# Mutating a minibinder against a Mur ligase C-terminal domain-containing protein

The target, a Mur ligase C-terminal domain-containing protein from Bacteroidota: MTHNADSTVYTDFAHAPSKVMATLAAIKEQNSGKHIIACLELHTYSSLSPNFLPQYKNTLNLADKAIVFYSKHASEIKRLETLKDHEIKSAFNRADLVVAKTKEDLETFFGFRLNNTIVVFMSSGNFDNLDIKKLSATIIN

The starting minibinder, 67 residues long: QSKYDFSKLTDEQLRNMSTSDLSKYIRENKKRYESGKSPEESLQALERLWLVSSKSIAVAKALKKLQ

The predicted pose of the binder on its target:
Amino acid sequence: MTHNADSTVYTDFAHAPSKVMATLAAIKEQNSGKHIIACLELHTYSSLSPNFLPQYKNTLNLADKAIVFYSKHASEIKRLETLKDHEIKSAFNRADLVVAKTKEDLETFFGFRLNNTIVVFMSSGNFDNLDIKKLSATIIN
Amino acid sequence: QSKYDFSKLTDEQLRNMSTSDLSKYIRENKKRYESGKSPEESLQALERLWLVSSKSIAVAKALKKLQ
């Protein structure tokens, strides 16, 4: 966990739907008055499955901004059919959801300083070897 | 003289911008920032757009350049 006076970055191994929701609820309760940005990786066999994905419905709704990392590489390794962006957005019931496909998408998205903001990265994986420590330094200054 | 005041758009209007309108919104706020006329307001407008838009990766590039 890194932070400055205005912003903090969390990493968490929460990735199952109930754990994701519980993590965001705890962060929101502890950080009243801050913007909450959730970044969830769809990495496990279950989370990449169309039959399981709807269990994520509304789990990100406590975040003011939500981004889901869905790498085609991960689905190919697990021999799953590629999910479309609209299927992911529909499953989470969140039209403003950002879908990132590469670690470069995340590097760009988090490429500037944030104020009064909590960012939480949630994954059982590593976002295709994303350097979260470097991104955290950019986010907090 | 502008018929549209970008500072008065609702979150839903920002969220539903076409790619073309989003590019114009970004360009106008960068121009306002660079002119020095309303730099804090221009940054706040871009930050708000980044927060609500599903197309916000392009906005992040603009924010990086202006910080």

The site combined a hydrophobic patch (target Ile37, Phe109, Phe112 and Leu114) with charged residues (target Lys65, Asp96 and Asp105). The starting binder met it mainly through helices 3 and 4 and their connecting loop.

All structures and binding changes were computed, not measured. Each variant introduced binder mutations into the current lead, initially the starting design.

## Lysine 61 to proline, leucine 63 to alanine

In helix 4, Lys61 rested against target Thr108, and Leu63 against target Phe112. This variant was predicted to bind far more weakly than the current lead. It had no reliable pose, perhaps because proline disrupted the helix or alanine sacrificed hydrophobic contact.

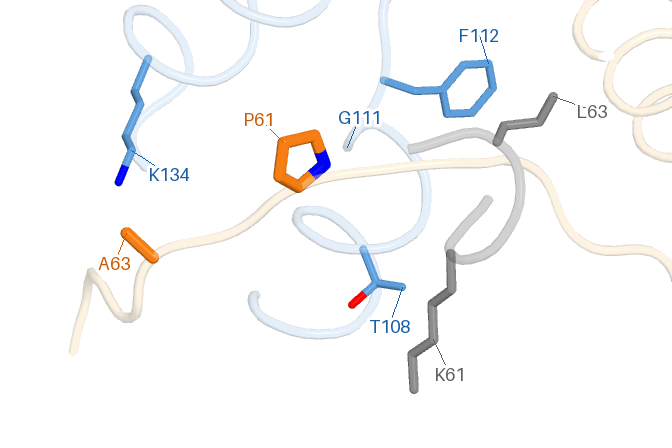
Pro61 and Ala63 overlaid on the earlier pose near target Thr108 and Phe112, with old side chains gray, new ones orange and target residues blue. Here and below, any dashes link polar atoms that lie close in one sampled model; the description keeps to bonds found in a majority of the models.

## Tryptophan 50 to arginine, leucine 63 to isoleucine

Trp50, in helix 3, covered the hydrophobic patch and hydrogen-bonded to target Lys65 and the Phe109 backbone; Leu63 touched target Phe112. Predicted recognition was much poorer. No convincing complex emerged, and neither mutation could be blamed alone.

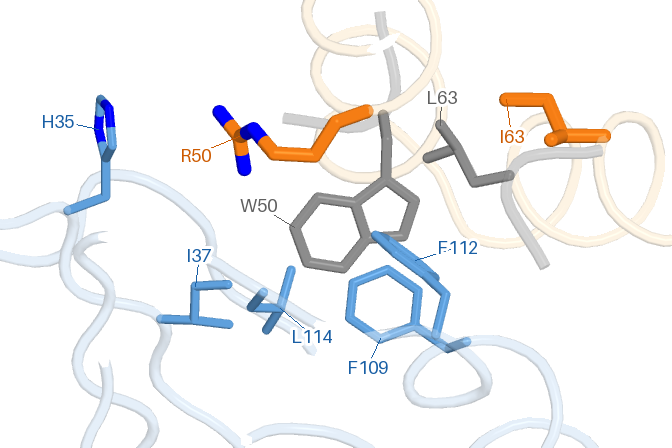
Arg50 and Ile63 overlaid on the earlier pose near target Phe109 and Phe112.

## Arginine 15 to lysine, serine 53 to tyrosine

Arg15, in helix 1, grazed target Asp96, while loop residue Ser53 hydrogen-bonded through its backbone to target Lys65. The expected effect was far weaker binding. The pose became uncertain, possibly because the short loop could not accommodate a ring.

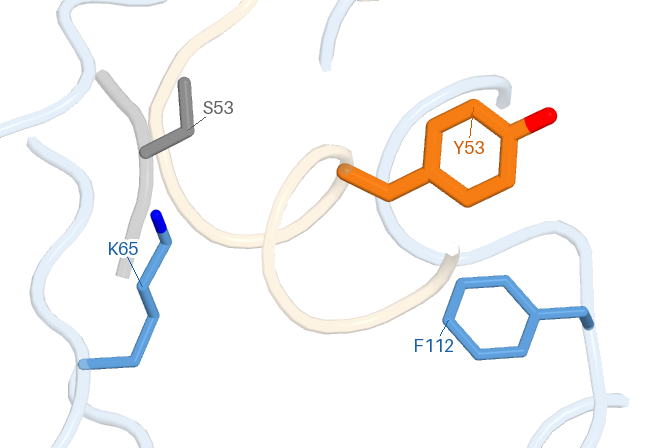
Tyr53 overlaid on the earlier pose near target Lys65 and Phe112.

## Leucine 51 to glutamate, serine 53 to glutamine

Leu51, in helix 3, and Ser53 both made backbone hydrogen bonds to target Lys65. As modelled, this variant bound much less strongly. It could not be placed reliably; a carboxylate beside the hydrophobic patch may have been costly.

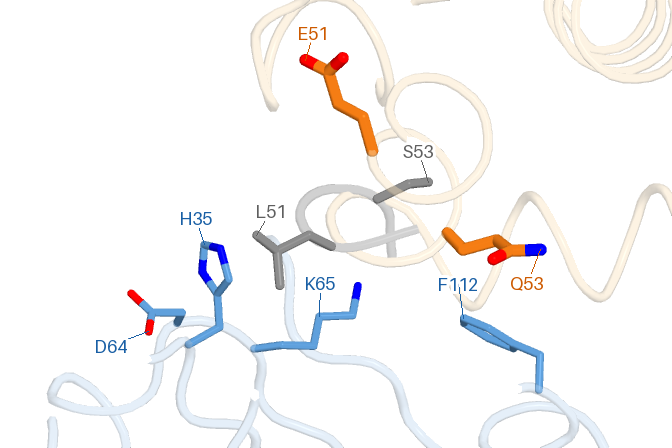
Glu51 and Gln53 overlaid on the earlier pose near target Asp64 and Lys65.

## Tryptophan 50 to arginine, lysine 55 to arginine, alanine 58 to glutamate

Trp50 lay on the hydrophobic patch, whereas Lys55 in the loop and Ala58 in helix 4 had no steady target contact. Predicted binding was sharply down. No dependable pose remained to show why.

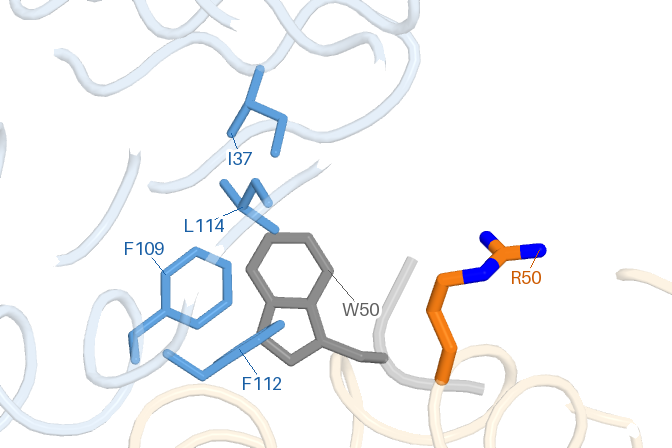
Arg50 overlaid on the earlier pose near target Ile37, Phe109, Phe112 and Leu114.

## Threonine 19 to aspartate, tryptophan 50 to arginine

Thr19, in helix 2, lacked a steady target partner, while Trp50 covered the patch. The pair improved predicted binding, and this variant became the current lead.

Arg50 kept the hydrogen bond to the target's Phe109 backbone and lay against Phe109 and Phe112, as arginine's long stem and flat, cationic tip allow. Binder Arg15 gained a salt bridge to target Asp96, and helix 4 rearranged its contacts. Since Arg50 had fared badly with other partners, Asp19 may have helped, although it made no steady contact.

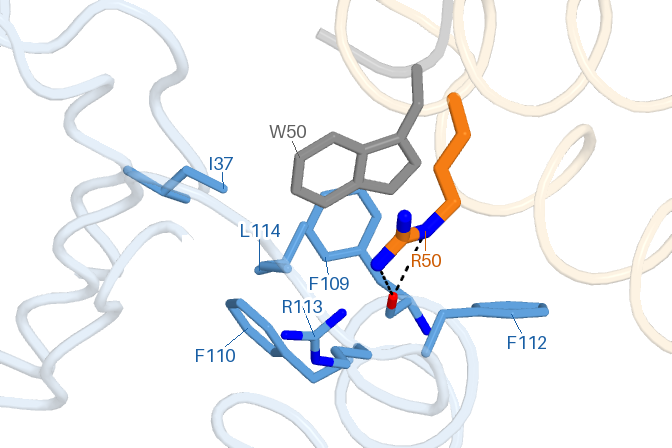
Arg50 replacing tryptophan near target Phe109 and Phe112.

## Phenylalanine 6 to tyrosine, lysine 55 to arginine, serine 56 to glycine

Only Ser56, in helix 4, steadily engaged the target, hydrogen-bonding to Lys65 and touching Phe109. This variant was predicted to bind far more weakly. Without a credible pose, the cause remained unclear.

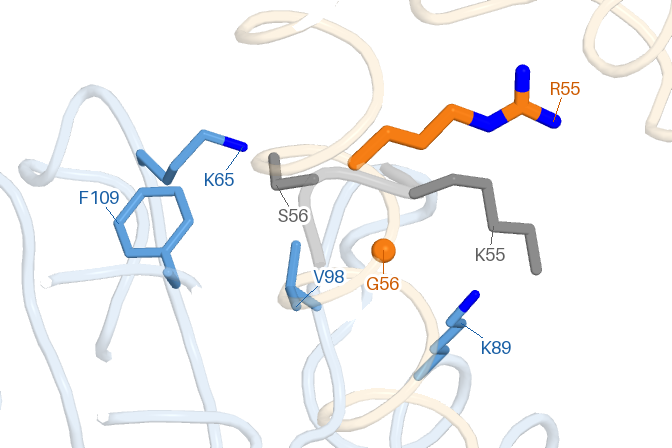
Arg55 and Gly56 overlaid on the earlier pose near target Lys65 and Phe109.

## Arginine 50 to lysine, serine 56 to asparagine

Arg50 lay against target Phe109 and Phe112, and Ser56 contacted target Lys65 and Phe109. Modelled recognition was much poorer. The binder's placement became unreliable; lysine may have mimicked arginine badly, or asparagine may have crowded the interface.

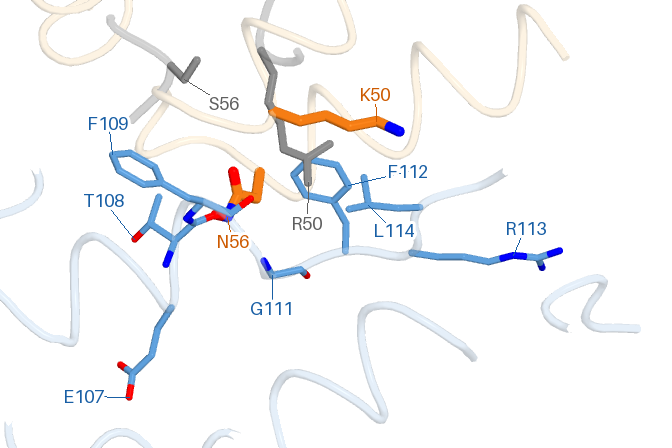
Lys50 and Asn56 with target Phe109 and Phe112.

## Alanine 45 to asparagine, valine 52 to tyrosine, serine 56 to glycine

In helix 3, Ala45 had no steady target contact and Val52 brushed target Lys65, Ser56's hydrogen-bond partner. The expected effect was stronger binding, and all three mutations joined the current lead.

Tyr52 lay against target His35 and hydrogen-bonded to it, plausibly offsetting the bond lost with Ser56. Gly56 only skimmed the target, and Asn45 found no steady partner. Binder Leu51 also reached target Leu114, and binder Arg15 bonded to the target's Asp64 backbone while approaching its like-charged Arg94. No single mutation could be credited.

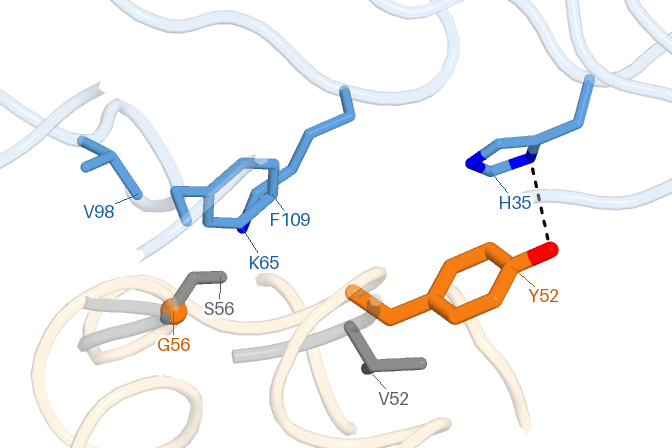
Tyr52 and Gly56 with target His35, Lys65, Val98 and Phe109.

## Arginine 50 to glutamate, alanine 60 to glycine

Arg50 hydrogen-bonded to the target's Phe109 backbone, and Ala60, in helix 4, touched target Thr108. As modelled, this variant bound far less strongly. No reliable pose emerged. Glutamate's side chain cannot donate that bond and glycine tends to loosen helices, so either may have contributed.

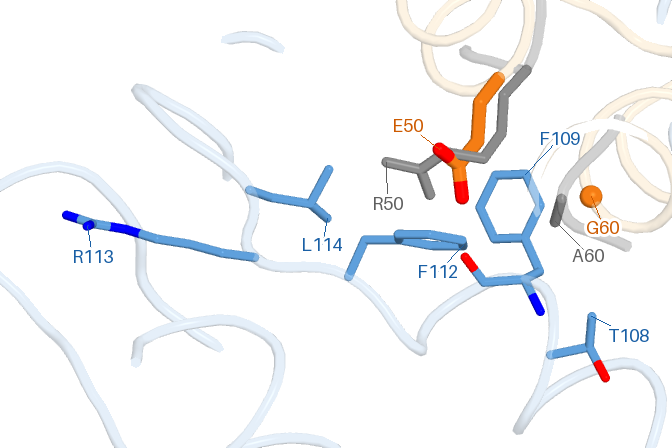
Glu50 and Gly60 overlaid on the earlier pose near target Thr108, Phe109 and Phe112.

## Arginine 27 to lysine, glutamate 47 to glutamine, arginine 50 to lysine

Arg27, in helix 2, had no steady target contact. In helix 3, Glu47 grazed target Leu114 and Arg50 met target Phe109 and Phe112. Computed binding was steeply down. Yet Lys50 kept arginine's contacts and Gln47 brushed target Phe112, so the contacts did not explain the loss.

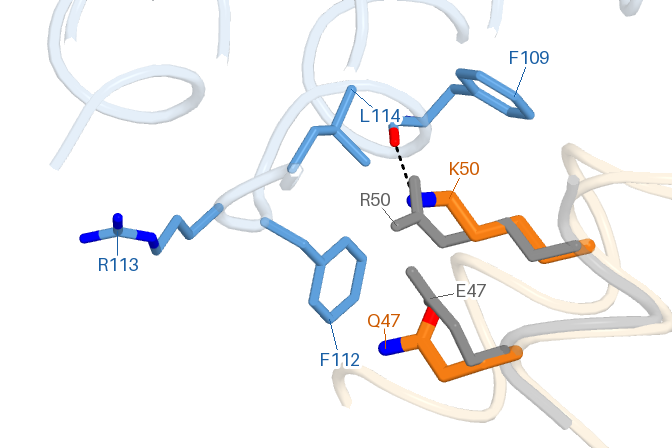
Gln47 and Lys50 with target Phe109, Phe112 and Leu114.

## Glutamate 47 to leucine, leucine 51 to tyrosine, tyrosine 52 to phenylalanine

Glu47 skimmed target Leu114, Leu51 rested on it, and Tyr52 hydrogen-bonded to target His35. These mutations greatly reduced predicted binding. The pose became uncertain, perhaps through added bulk at position 51 or the missing hydroxyl at 52.

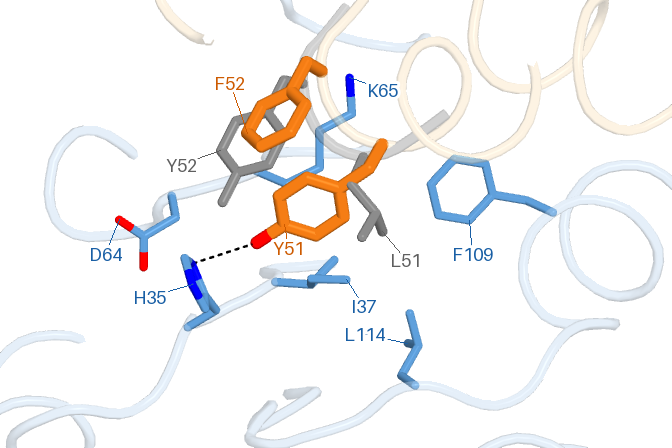
Tyr51 and Phe52 with target His35, Ile37 and Leu114.

## Glutamine 44 to asparagine, valine 59 to alanine

Neither Gln44 in helix 3 nor Val59 in helix 4 steadily touched the target. This variant was predicted to bind more strongly and became the current lead.

The new residues also lacked steady contacts. However, binder Asp19 gained a salt bridge to target Lys89, and binder Arg15 left target Asp64 and Arg94, forming a backbone-to-backbone hydrogen bond with target Asp96. Binder Leu51 lost its contact with target Leu114. The smaller side chains may have let the helices settle into better charge pairing.

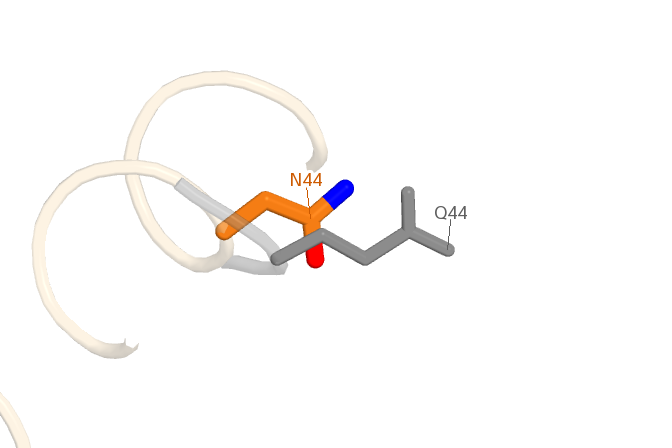
Asn44 replacing glutamine, with no target residue close enough to draw.

## Arginine 27 to lysine, lysine 31 to arginine

Both residues sat in helix 2 without steady target contacts. Predicted recognition was much poorer. No dependable pose remained despite the conserved charges, a result the contacts did not explain.

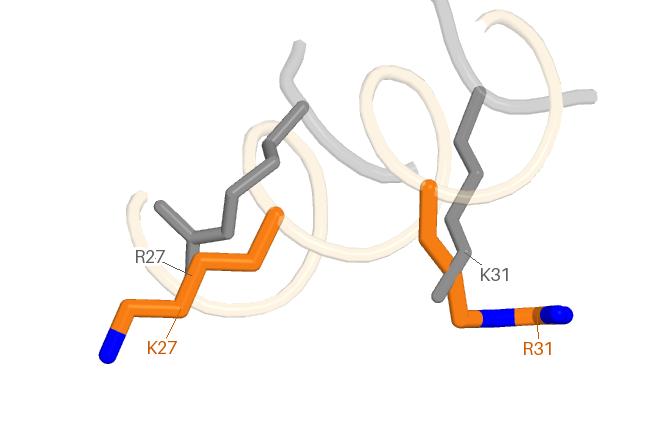
Lys27 and Arg31, with no target residue close enough to draw.

## Asparagine 16 to methionine, tyrosine 52 to serine, serine 54 to isoleucine

Asn16, in helix 1, grazed target Ala95; Tyr52 lay against target His35, and loop residue Ser54 against target Asp96. The expected effect was far weaker binding. Placement was unreliable, possibly because the ring was lost or a hydrophobic branch faced the aspartate.

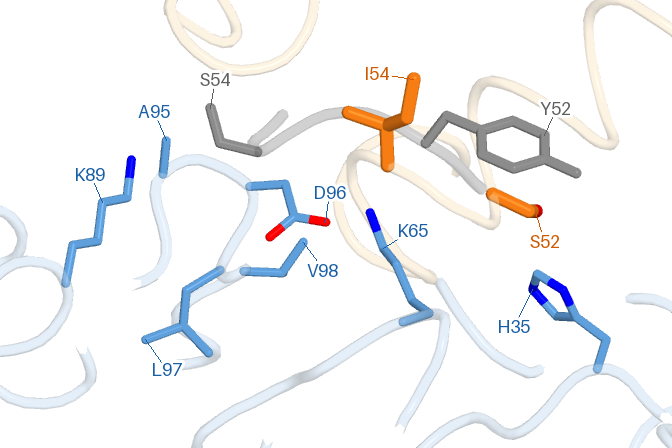
Ser52 and Ile54 overlaid on the earlier pose near target His35 and Asp96.

## Isoleucine 57 to leucine, alanine 60 to serine

In helix 4, Ile57 nestled among target Val98, Ala100, Asp105 and Phe109, while Ala60 touched target Thr108. As modelled, this variant bound much less strongly.

Leu57 kept the same partners and Ser60 added target Phe109. However, binder Lys61 lost its salt bridge to target Asp105, and binder Arg15 its backbone bond to target Asp96. Altered packing may have shifted these polar pairs apart.

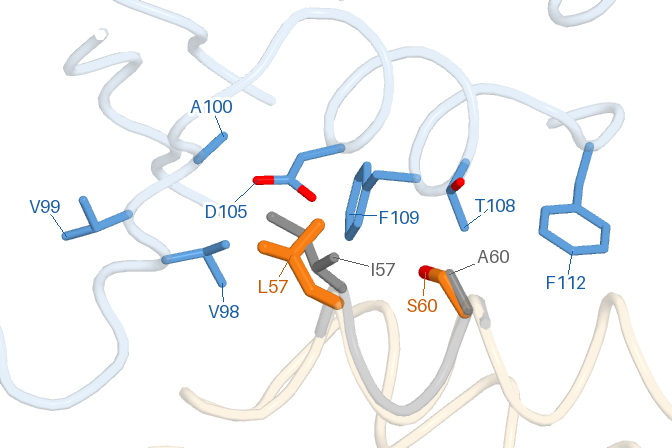
Leu57 and Ser60 with target Val98, Asp105, Thr108 and Phe109.

## What the target wants from a binder

The best design carried Asp19, Asn44, Asn45, Arg50, Tyr52, Gly56 and Ala59. It had a confidently modelled interface and was predicted to bind far better than the starting design.

Its sequence: QSKYDFSKLTDEQLRNMSDSDLSKYIRENKKRYESGKSPEESLNNLERLRLYSSKGIAAAKALKKLQ

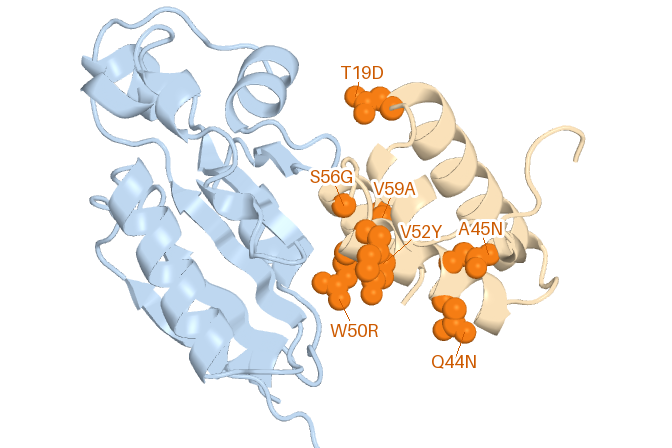
The final complex, with the target pale blue, the binder pale orange and mutated side chains as orange spheres.

The predictions favored a packed core: binder Arg50 on target Phe109 and Phe112, isoleucine at 57 against target Val98 and Phe109, alanine at 60 against target Thr108, and leucine at 63 on target Phe112. Arg50 was favored only alongside Asp19. Nearby, they favored tyrosine at 52 beside target His35 and small loop serines at 53 and 54 beside target Lys65 and Asp96. Complementary charges completed the interface, pairing binder Arg15, Asp19 and Lys61 with target Asp96, Lys89 and Asp105, respectively.

The predictions disfavored variants with lysine or glutamate at binder position 50, larger residues at 53 or 54, replacements for Tyr52, or helix breakers at 60 or 61. Because mutations always came in groups, these cautions apply most firmly to the combinations tried.